A site that mixes hydrophobic and polar side chains poses a double problem: a binder must bury the nonpolar surface while compensating every polar group it strips of water. The site studied here, on a phytochrome sensor protein from Endozoicomonas, was such a mixture, spread over helices and loops. The binder was a nanobody (VHH).

Target sequence, possibly a single domain: MTDSATPESSAAIPTLSSDESDKKPLDELTSAEVAEYLQQNPDFFMGQDDLLMSLSLPHQRGSAISLYERQLMLLRERNDELKQRLNRLISVAHDNDRLFDSSRRLVLALIESRDLEQVTETLRDGLENDFGVEFHALILFNKEPVESPVRTENPDIANSVLGELLVNLNGGQKVVCGRLAEKELEFLFPNDHPNIGSVALSPLNFPDSVGVVALGSRDENHFRASMGNLFLGYLSDVLCRVLSRFI

Starting nanobody: QVQLVESGGGLVQPGGSLRLSCAASEFDFDDYIMNWVRQPPGKGLEWVSGYIDPGGGTTYADSVEGRFTIIRDNDKKMVYLQMTSLKTEDTAVYYCAREDAAAAYFGLGELEVEGQGTQVTVSS

Predicted structure:
């Protein structure tokens, strides 16, 4: 449908004449006055994209960019902008698909683990290689010192250091994010704590507390109490159920 | 082009109140967690507060908990920061920032600051 325009009455085409050019105050403008104005306003054509697209000028070569070349540059810039915008949208969609697939793959691999050593290796590989986590800790609680492929700590010591954090986690939010006190960082990351600016921490409960899992970043603003790390809460639910088979 | 336009800053005495506004356009507002960040004089950006949508909770940095309230209006695509009991330490340029909700779910969200910010100065 529609047309504001198209082929309708059509036959004769009016011929422009020089008399149609400048019959008002514009008729009194000289080329020198226009040139002076443009010299004093060198950015005049910035923001004049519609005018630039409508001008029909012979192509000329010189030290200054011709208006025709400016039209070509403008069209190329807009095309490049559209390409960049499209590439950003594709990248966001690809990143989300990758993260979903990586999370599914990690959970399936954890479920298939045959012993604690394999759980530890599977978790480490997934967090480091697929999720790019710089620092991580998986800590199980045991009142007796035990030889284990998983780091084990006394729950009374853990509660004395982390107790208020762990109590807050039971209020419906499964993950605590933020900056932690130095003693808490030293407990969670005994070798890396000076490098850690923010932490995401989740308890491992099924049905009782069996440990904690923590992620760390150098960036103090990375792990914050936003929607972020709901996946860590989901992962913690999976981990405690998988771990219950071996502990 | 993504636009985040902050306003409502000004000069206020300690103990005073201000309400900052952020008008958002040119993106799918519902897909983003909206945040406030600030830059004190001569310092880097510091996260202040976040609002999760949909069904969201609100979160605050320890330094502002209990004094600031983040408010989100999805119909108007607006985010507000109600500030009370202001201290001289709250002096900063305040920006709203967006964070892709899917990336944030996986702990990979980055705060995207797009606007010029609004200056808040707390001084006697």
């Amino acid at each position: 449908m529609t047309d504001s325009a198209t082929p309708e009455s059509s036959a004769a085409i009016p011929t422009l004449s020089s008399d149609e050019s400048d019959k008002k105050p514009l008729d009194e403008l000289t080329s020198a006055e226009v040139a002076e104005y443009l010299q004093q306003n060198p950015d005049f054509f910035m923001g004049q994209d519609d005018l630039l697209m409508s001008l029909s000028l012979p192509h000329q070569r010189g030290s200054a960019i011709s208006l025709y070349e400016r039209q070509l540059m403008l069209l190329r810039e807009r095309n490049d902008e559209l390409k960049q915008r499209l590439n950003r949208l594709i990248s966001v969609a690809h990143d989300n698909d990758r993260l979903f697939d990586s999370s599914r793959r990690l959970v399936l691999a954890l479920i298939e683990s045959r012993d604690l050593e394999q759980v530890t290796e599977t978790l480490r590989d997934g967090l480091e290689n697929d999720f790019g986590v710089e620092f991580h800790a998986l800590i199980l609680f045991n009142k007796e010192p035990v030889e284990s492929p998983v780091r084990t700590e006394n729950p009374d010591i853990a509660n004395s250091v982390l107790g208020e954090l762990l109590v807050n986690l039971n209020g419906g939010q499964k993950v605590v994010c933020g900056r932690l006190a130095e003693k808490e960082l030293e407990f969670l990351f005994p070798n890396d704590h000076p490098n850690i600016g923010s932490v995401a921490l989740s308890p491992l409960n099924f049905p009782d507390s069996v440990g904690v899992v923590a992620l760390g970043s150098r960036d103090e603003n990375h792990f914050r109490a936003s929607m972020g790390n709901l996946f860590l809460g989901y992962l913690s639910d999976v981990l405690c159920r998988v771990l219950s088979r071996f502990i | 082009q993504v636009q985040l336009v902050e306003s409502g800053g000004g000069l206020v005495q300690p103990g005073g109140s201000l309400r900052l506004s952020c008008a958002a356009s040119e993106f799918d507002f519902d897909d983003y967690i909206m945040n406030w960040v600030r830059q004190p004089p001569g310092k880097g950006l510091e996260w202040v507060s976040g609002y999760i949508d949909p069904g969201g909770g609100t979160t605050y940095a320890d330094s502002v908990e209990g004094r600031f309230t983040i408010i989100r209006d999805n119909d108007k695509k607006m985010v507000y920061l109600q500030m009370t009991s202001l201290k001289t330490e709250d002096t900063a340029v305040y920006y709203c920032a967006r964070e892709d909700a899917a990336a944030a779910y996986f702990g990979l969200g980055e705060l995207e600051v797009e606007g010029q910010g609004t200056q808040v100065t707390v001084s006697s």

Every statement about binding rested on a prediction of the interface, so structures and outcomes alike were computed rather than measured. Residues were numbered sequentially along each chain, not by an antibody scheme. Each step made replacements in the best design so far, called the reference, and was judged against it. The first reference was the starting nanobody, which the model could not place reliably on the target.

## Step 1: D100N

The replacement D100N increased predicted affinity and was carried forward. The nanobody now adopted a defined pose, with N100 grazing the target's helical V92 and N96. Contacts so light explained little, although a neutral amide may have been easier to desolvate there than a carboxylate.

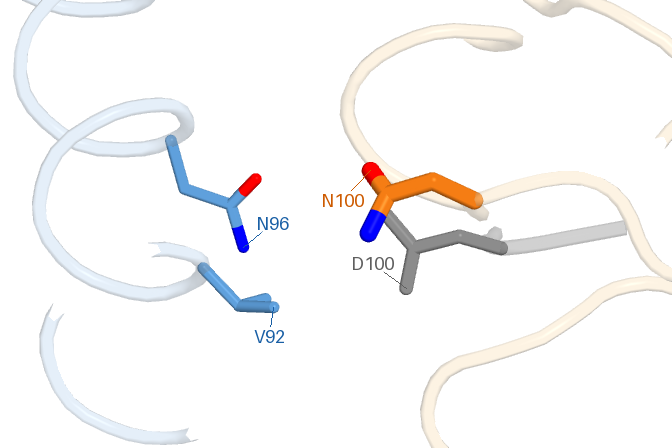
D100N beside target V92 and N96, with the old side chain in gray, the new one in orange and target residues in blue. In every panel, a dashed line is a polar contact in that particular model; some don't hold up in repeat predictions, and the text doesn't count them.

## Step 2: I33A and A102D

With I33A and A102D, predicted affinity was far lower. In the reference, I33 rested against target M227 and A102 against target N96; the variant had no reliable pose. Either shrinking a hydrophobic contact or pressing a charge against the helix could have been responsible.

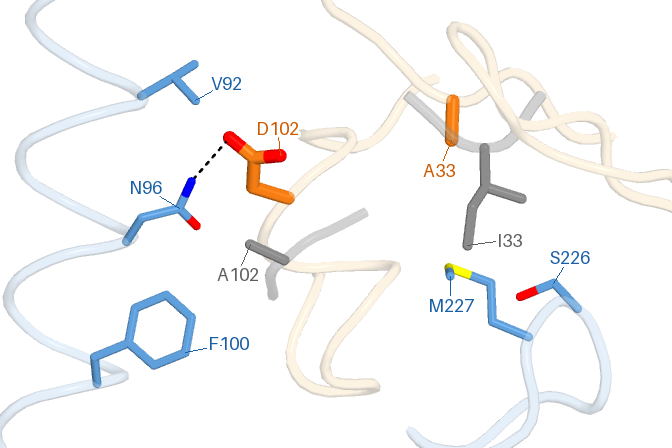
I33A and A102D with target V92, N96, F100, S226 and M227.

## Step 3: E99Y and N100I

The pair E99Y and N100I underperformed in silico by a wide margin. E99 had formed a salt bridge with target R224 and a hydrogen bond to target S226, whereas N100 made only glancing contacts. The variant could not be placed with confidence, plausibly for lack of the acid, though the replacements were not separated.

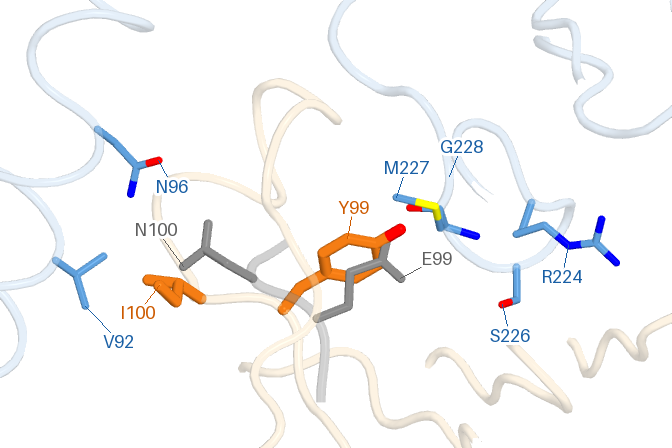
E99Y and N100I among target residues including V92, N96, R224 and S226.

## Step 4: A103I

A103I made the nanobody less likely to bind, by the model. The alanine had only brushed target L99, and with isoleucine the pose became uncertain. A neighbouring leucine thus did not guarantee a gain from added hydrophobicity, and the contacts did not explain the loss.

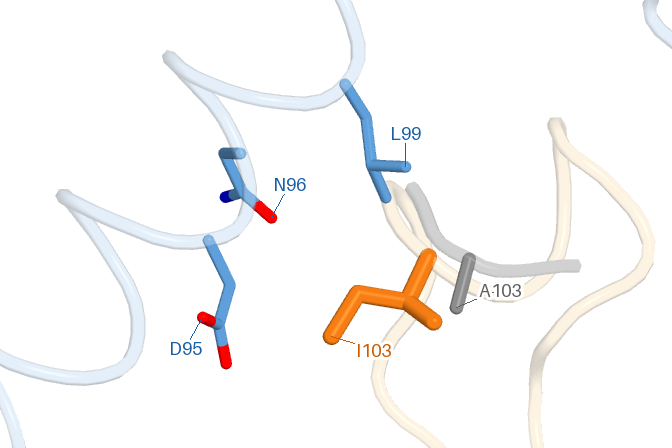
A103I near target D95, N96 and L99.

## Step 5: I33Y and N35L

Introducing I33Y and N35L decreased predicted affinity. I33 had lain against target M227, with N35 just reaching target R224 and S226, but no dependable pose remained. Tyrosine may have been too bulky, or leucine poorly suited to those polar neighbours.

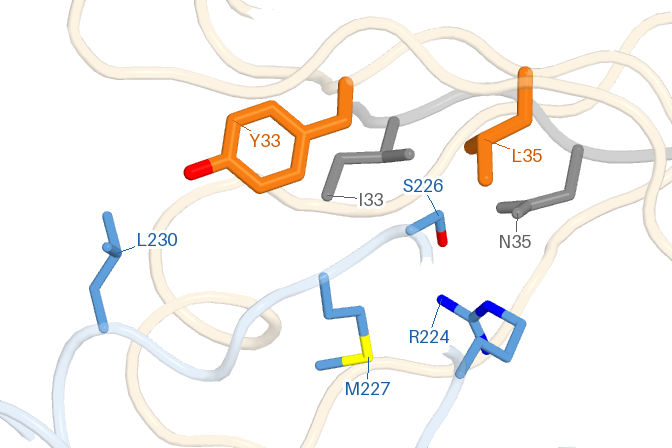
I33Y and N35L with target R224, S226, M227 and L230.

## Step 6: I52S and E99I

Combining I52S with E99I sharply lowered predicted affinity. I52 had covered target S226 and M227, while E99 had engaged target R224 and S226. The variant, whose placement was unresolved, gave up both hydrophobic bulk and a complementary charge, and this step alone could not apportion the cost.

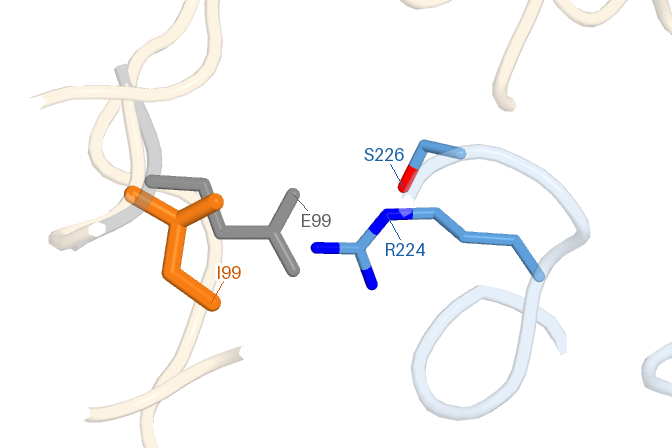
E99I near target R224 and S226, with the variant laid onto the earlier design's pose.

## Step 7: I52S

Alone, I52S left predicted affinity essentially unchanged and was not adopted at this step. Serine only skimmed target S226, and the binder's I33 and W47 lost their packing against target M227 and N221, respectively. In apparent compensation, N35 gained a hydrogen bond to target S226 and Y105 met target N229. This pointed to E99I as the main liability in step 6.

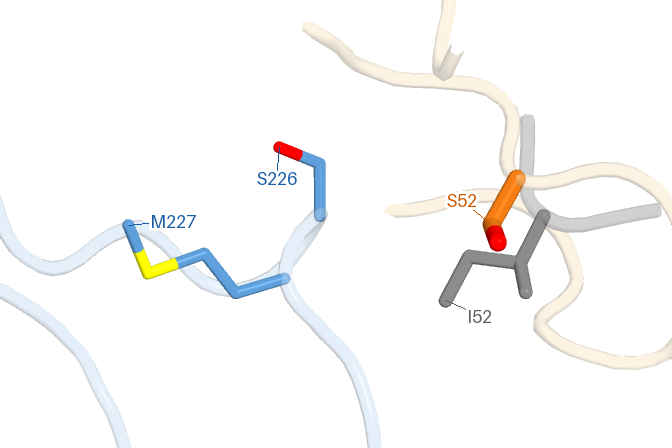
I52S beside target S226 and M227.

## Step 8: Y105L

The Y105L variant was far less likely to bind, by the model. Y105 had nestled against target L230 and F231 and formed backbone-to-backbone hydrogen bonds with them. Leucine offered the same backbone yet yielded no credible pose, suggesting that the broad aromatic ring helped seat this segment.

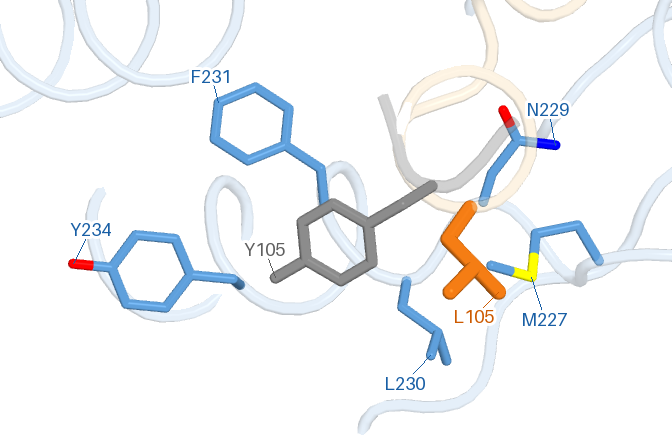
Y105L near target M227, N229, L230, F231 and Y234, with the variant laid onto the earlier design's pose.

## Step 9: N100S and Y105F

Together, N100S and Y105F underperformed in silico. S100 made no persistent contact, while F105 still lay against target L230 and F231 but kept the backbone bond only to F231. The binder's W47 and L108 gained packing with target A225 and L99, whereas its A102 and F106 lost packing with target N96 and F100. Neither replacement could be singled out.

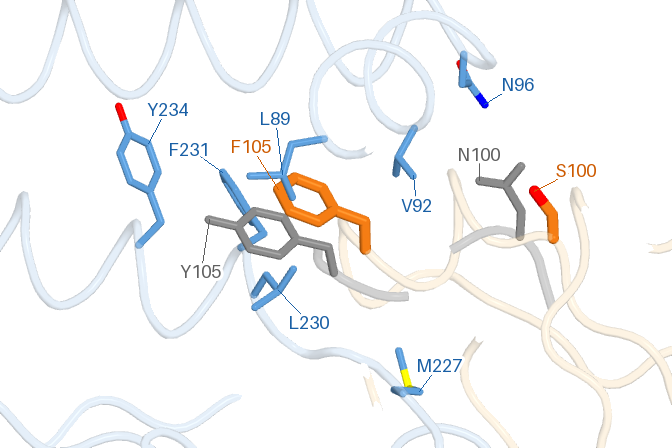
N100S and Y105F among target residues including V92, N96, L230 and F231.

## Step 10: I52S and A102I

I52S paired with A102I gave higher predicted affinity, and both entered the reference. A102 had met only target N96, but isoleucine also reached target F100. S52 again skimmed target S226, which gained packing from binder I33 and a hydrogen bond from N35, while I33 and W47 lost packing with target M227 and N221. Since I52S alone had been neutral, the gain probably came from I102 burying aromatic surface.

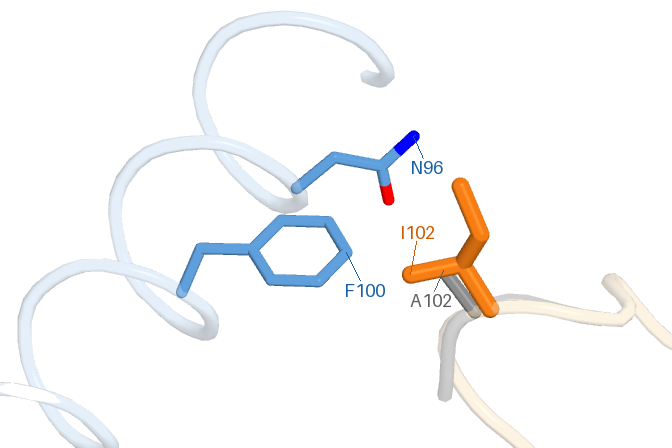
A102I beside target N96 and F100.

## Step 11: I102A and Y105F

After I102A and Y105F, predicted affinity decreased. Alanine lost target F100 and scarcely reached N96, whereas F105 preserved the tyrosine's contacts. The binder's I33, N35 and W47 also lost interactions with target S226. The result fitted a benefit from I102, without excluding a cost from Y105F.

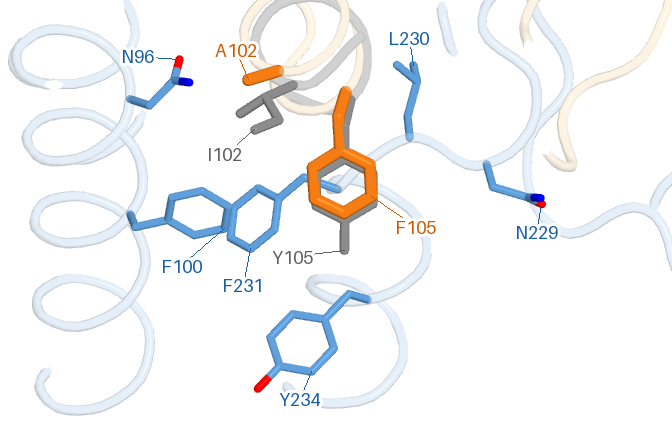
I102A and Y105F among target residues including N96, F100, L230 and F231.

## Step 12: E99D and A103R

The variant carrying E99D and A103R outperformed the reference in silico and took its place. The shorter aspartate kept the salt bridge to target R224, and R103, like alanine, only brushed target L99. These contacts did not explain the gain or assign it to either replacement. The tolerance of arginine did argue against size alone as the problem with A103I.

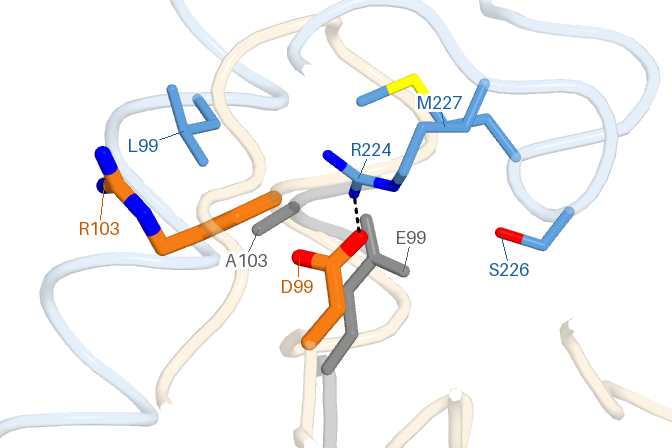
E99D and A103R with target L99, R224, S226 and M227.

## Step 13: N35E

N35E performed on a par with the reference in silico and was not retained. Glutamate kept the hydrogen bond to target S226 and added packing and a salt bridge with target R224, while binder E26 gained a backbone hydrogen bond to target R88. Desolvating another acid near the binder's D99 may have offset these additions.

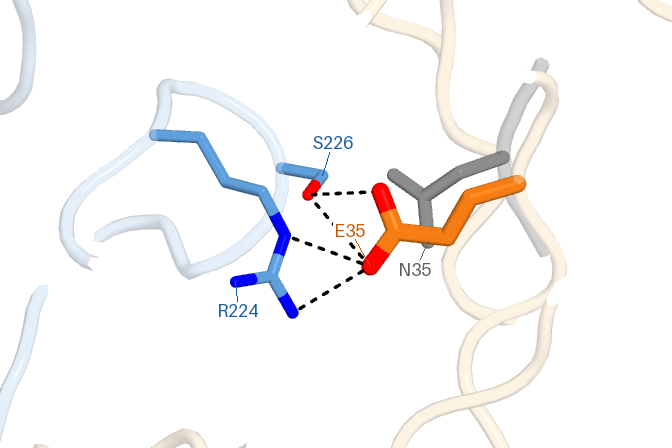
N35E beside target R224 and S226.

## Step 14: N35S

At the same position, N35S lowered predicted affinity. The hydrogen bond to target S226 gave way to a marginal contact, and binder A104 no longer rested on target M227. Serine was probably too short to span a gap that asparagine and glutamate both bridged.

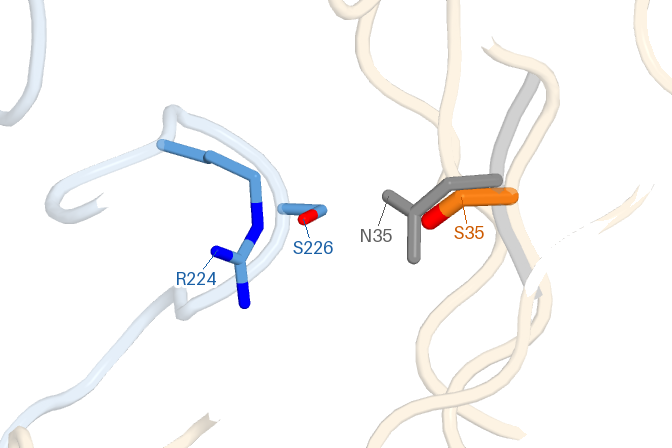
N35S beside target R224 and S226.

## Step 15: D28Y and I33H

With D28Y and I33H, predicted affinity held roughly level, and the reference stayed. Position 28 lost its faint contacts with target R85 and L89, and position 33 exchanged packing against target S226 for a light touch on S226 and M227. Binder S52 gained a hydrogen bond to the backbone of target S226, perhaps counterbalanced by binder E26 approaching the like-charged target E81.

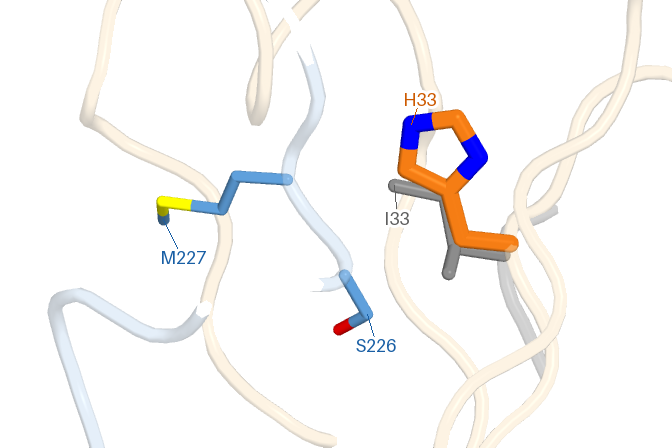
I33H near target S226 and M227.

## Step 16: T59I

T59I caused a large decrease in predicted affinity. Both side chains fitted against target A225 and S226, but only threonine hydrogen-bonded to the S226 backbone. Because isoleucine preserved the branching and the packing, the missing hydroxyl was the likely cause.

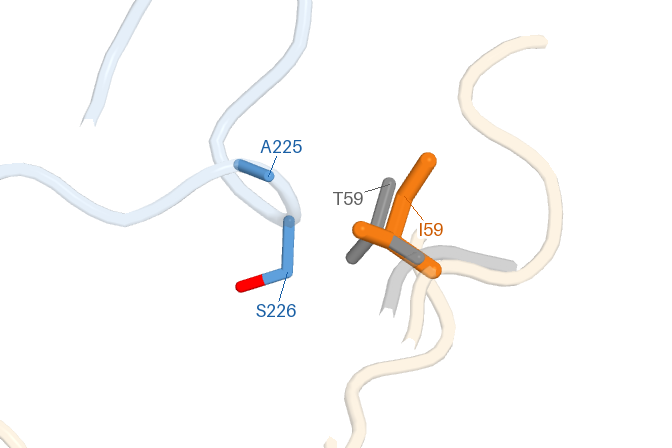
T59I beside target A225 and S226.

## The resulting design

The best design overall came from step 12. It carried I52S, E99D, D100N, A102I and A103R, and had a confidently modelled interface and far higher predicted affinity than the start.

Final nanobody: QVQLVESGGGLVQPGGSLRLSCAASEFDFDDYIMNWVRQPPGKGLEWVSGYSDPGGGTTYADSVEGRFTIIRDNDKKMVYLQMTSLKTEDTAVYYCARDNAIRAYFGLGELEVEGQGTQVTVSS

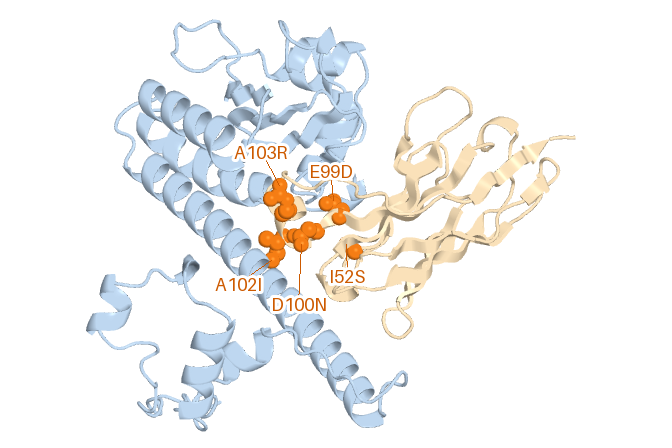
The final complex, with the target in pale blue, the binder in pale orange and side chains that differ from the start as orange spheres.

Around target R224 and S226, the predictions favored well-placed polar groups on the binder: an acid at 99, threonine at 59, and a side chain at 35 long enough to hydrogen-bond. The binder's I33, W47 and L111 supplied the surrounding packing, while L45, W47 and G107 made backbone hydrogen bonds to target N221 or H222. Position 52 accepted either isoleucine or serine.

On the hydrophobic surface, they favored isoleucine at binder position 102, reaching target F100, and an aromatic ring at 105 against target L230 and F231. The binder's A104, F106 and L108, never varied, completed this patch, with F106 contacting target L99, F100, S103, F131 and F231. Neutral asparagine was preferred to aspartate at binder position 100. By the model, the changes to avoid were removing the acid at 99, the hydroxyl at 59 or the ring at 105, shortening 35 to serine, and placing isoleucine at 103.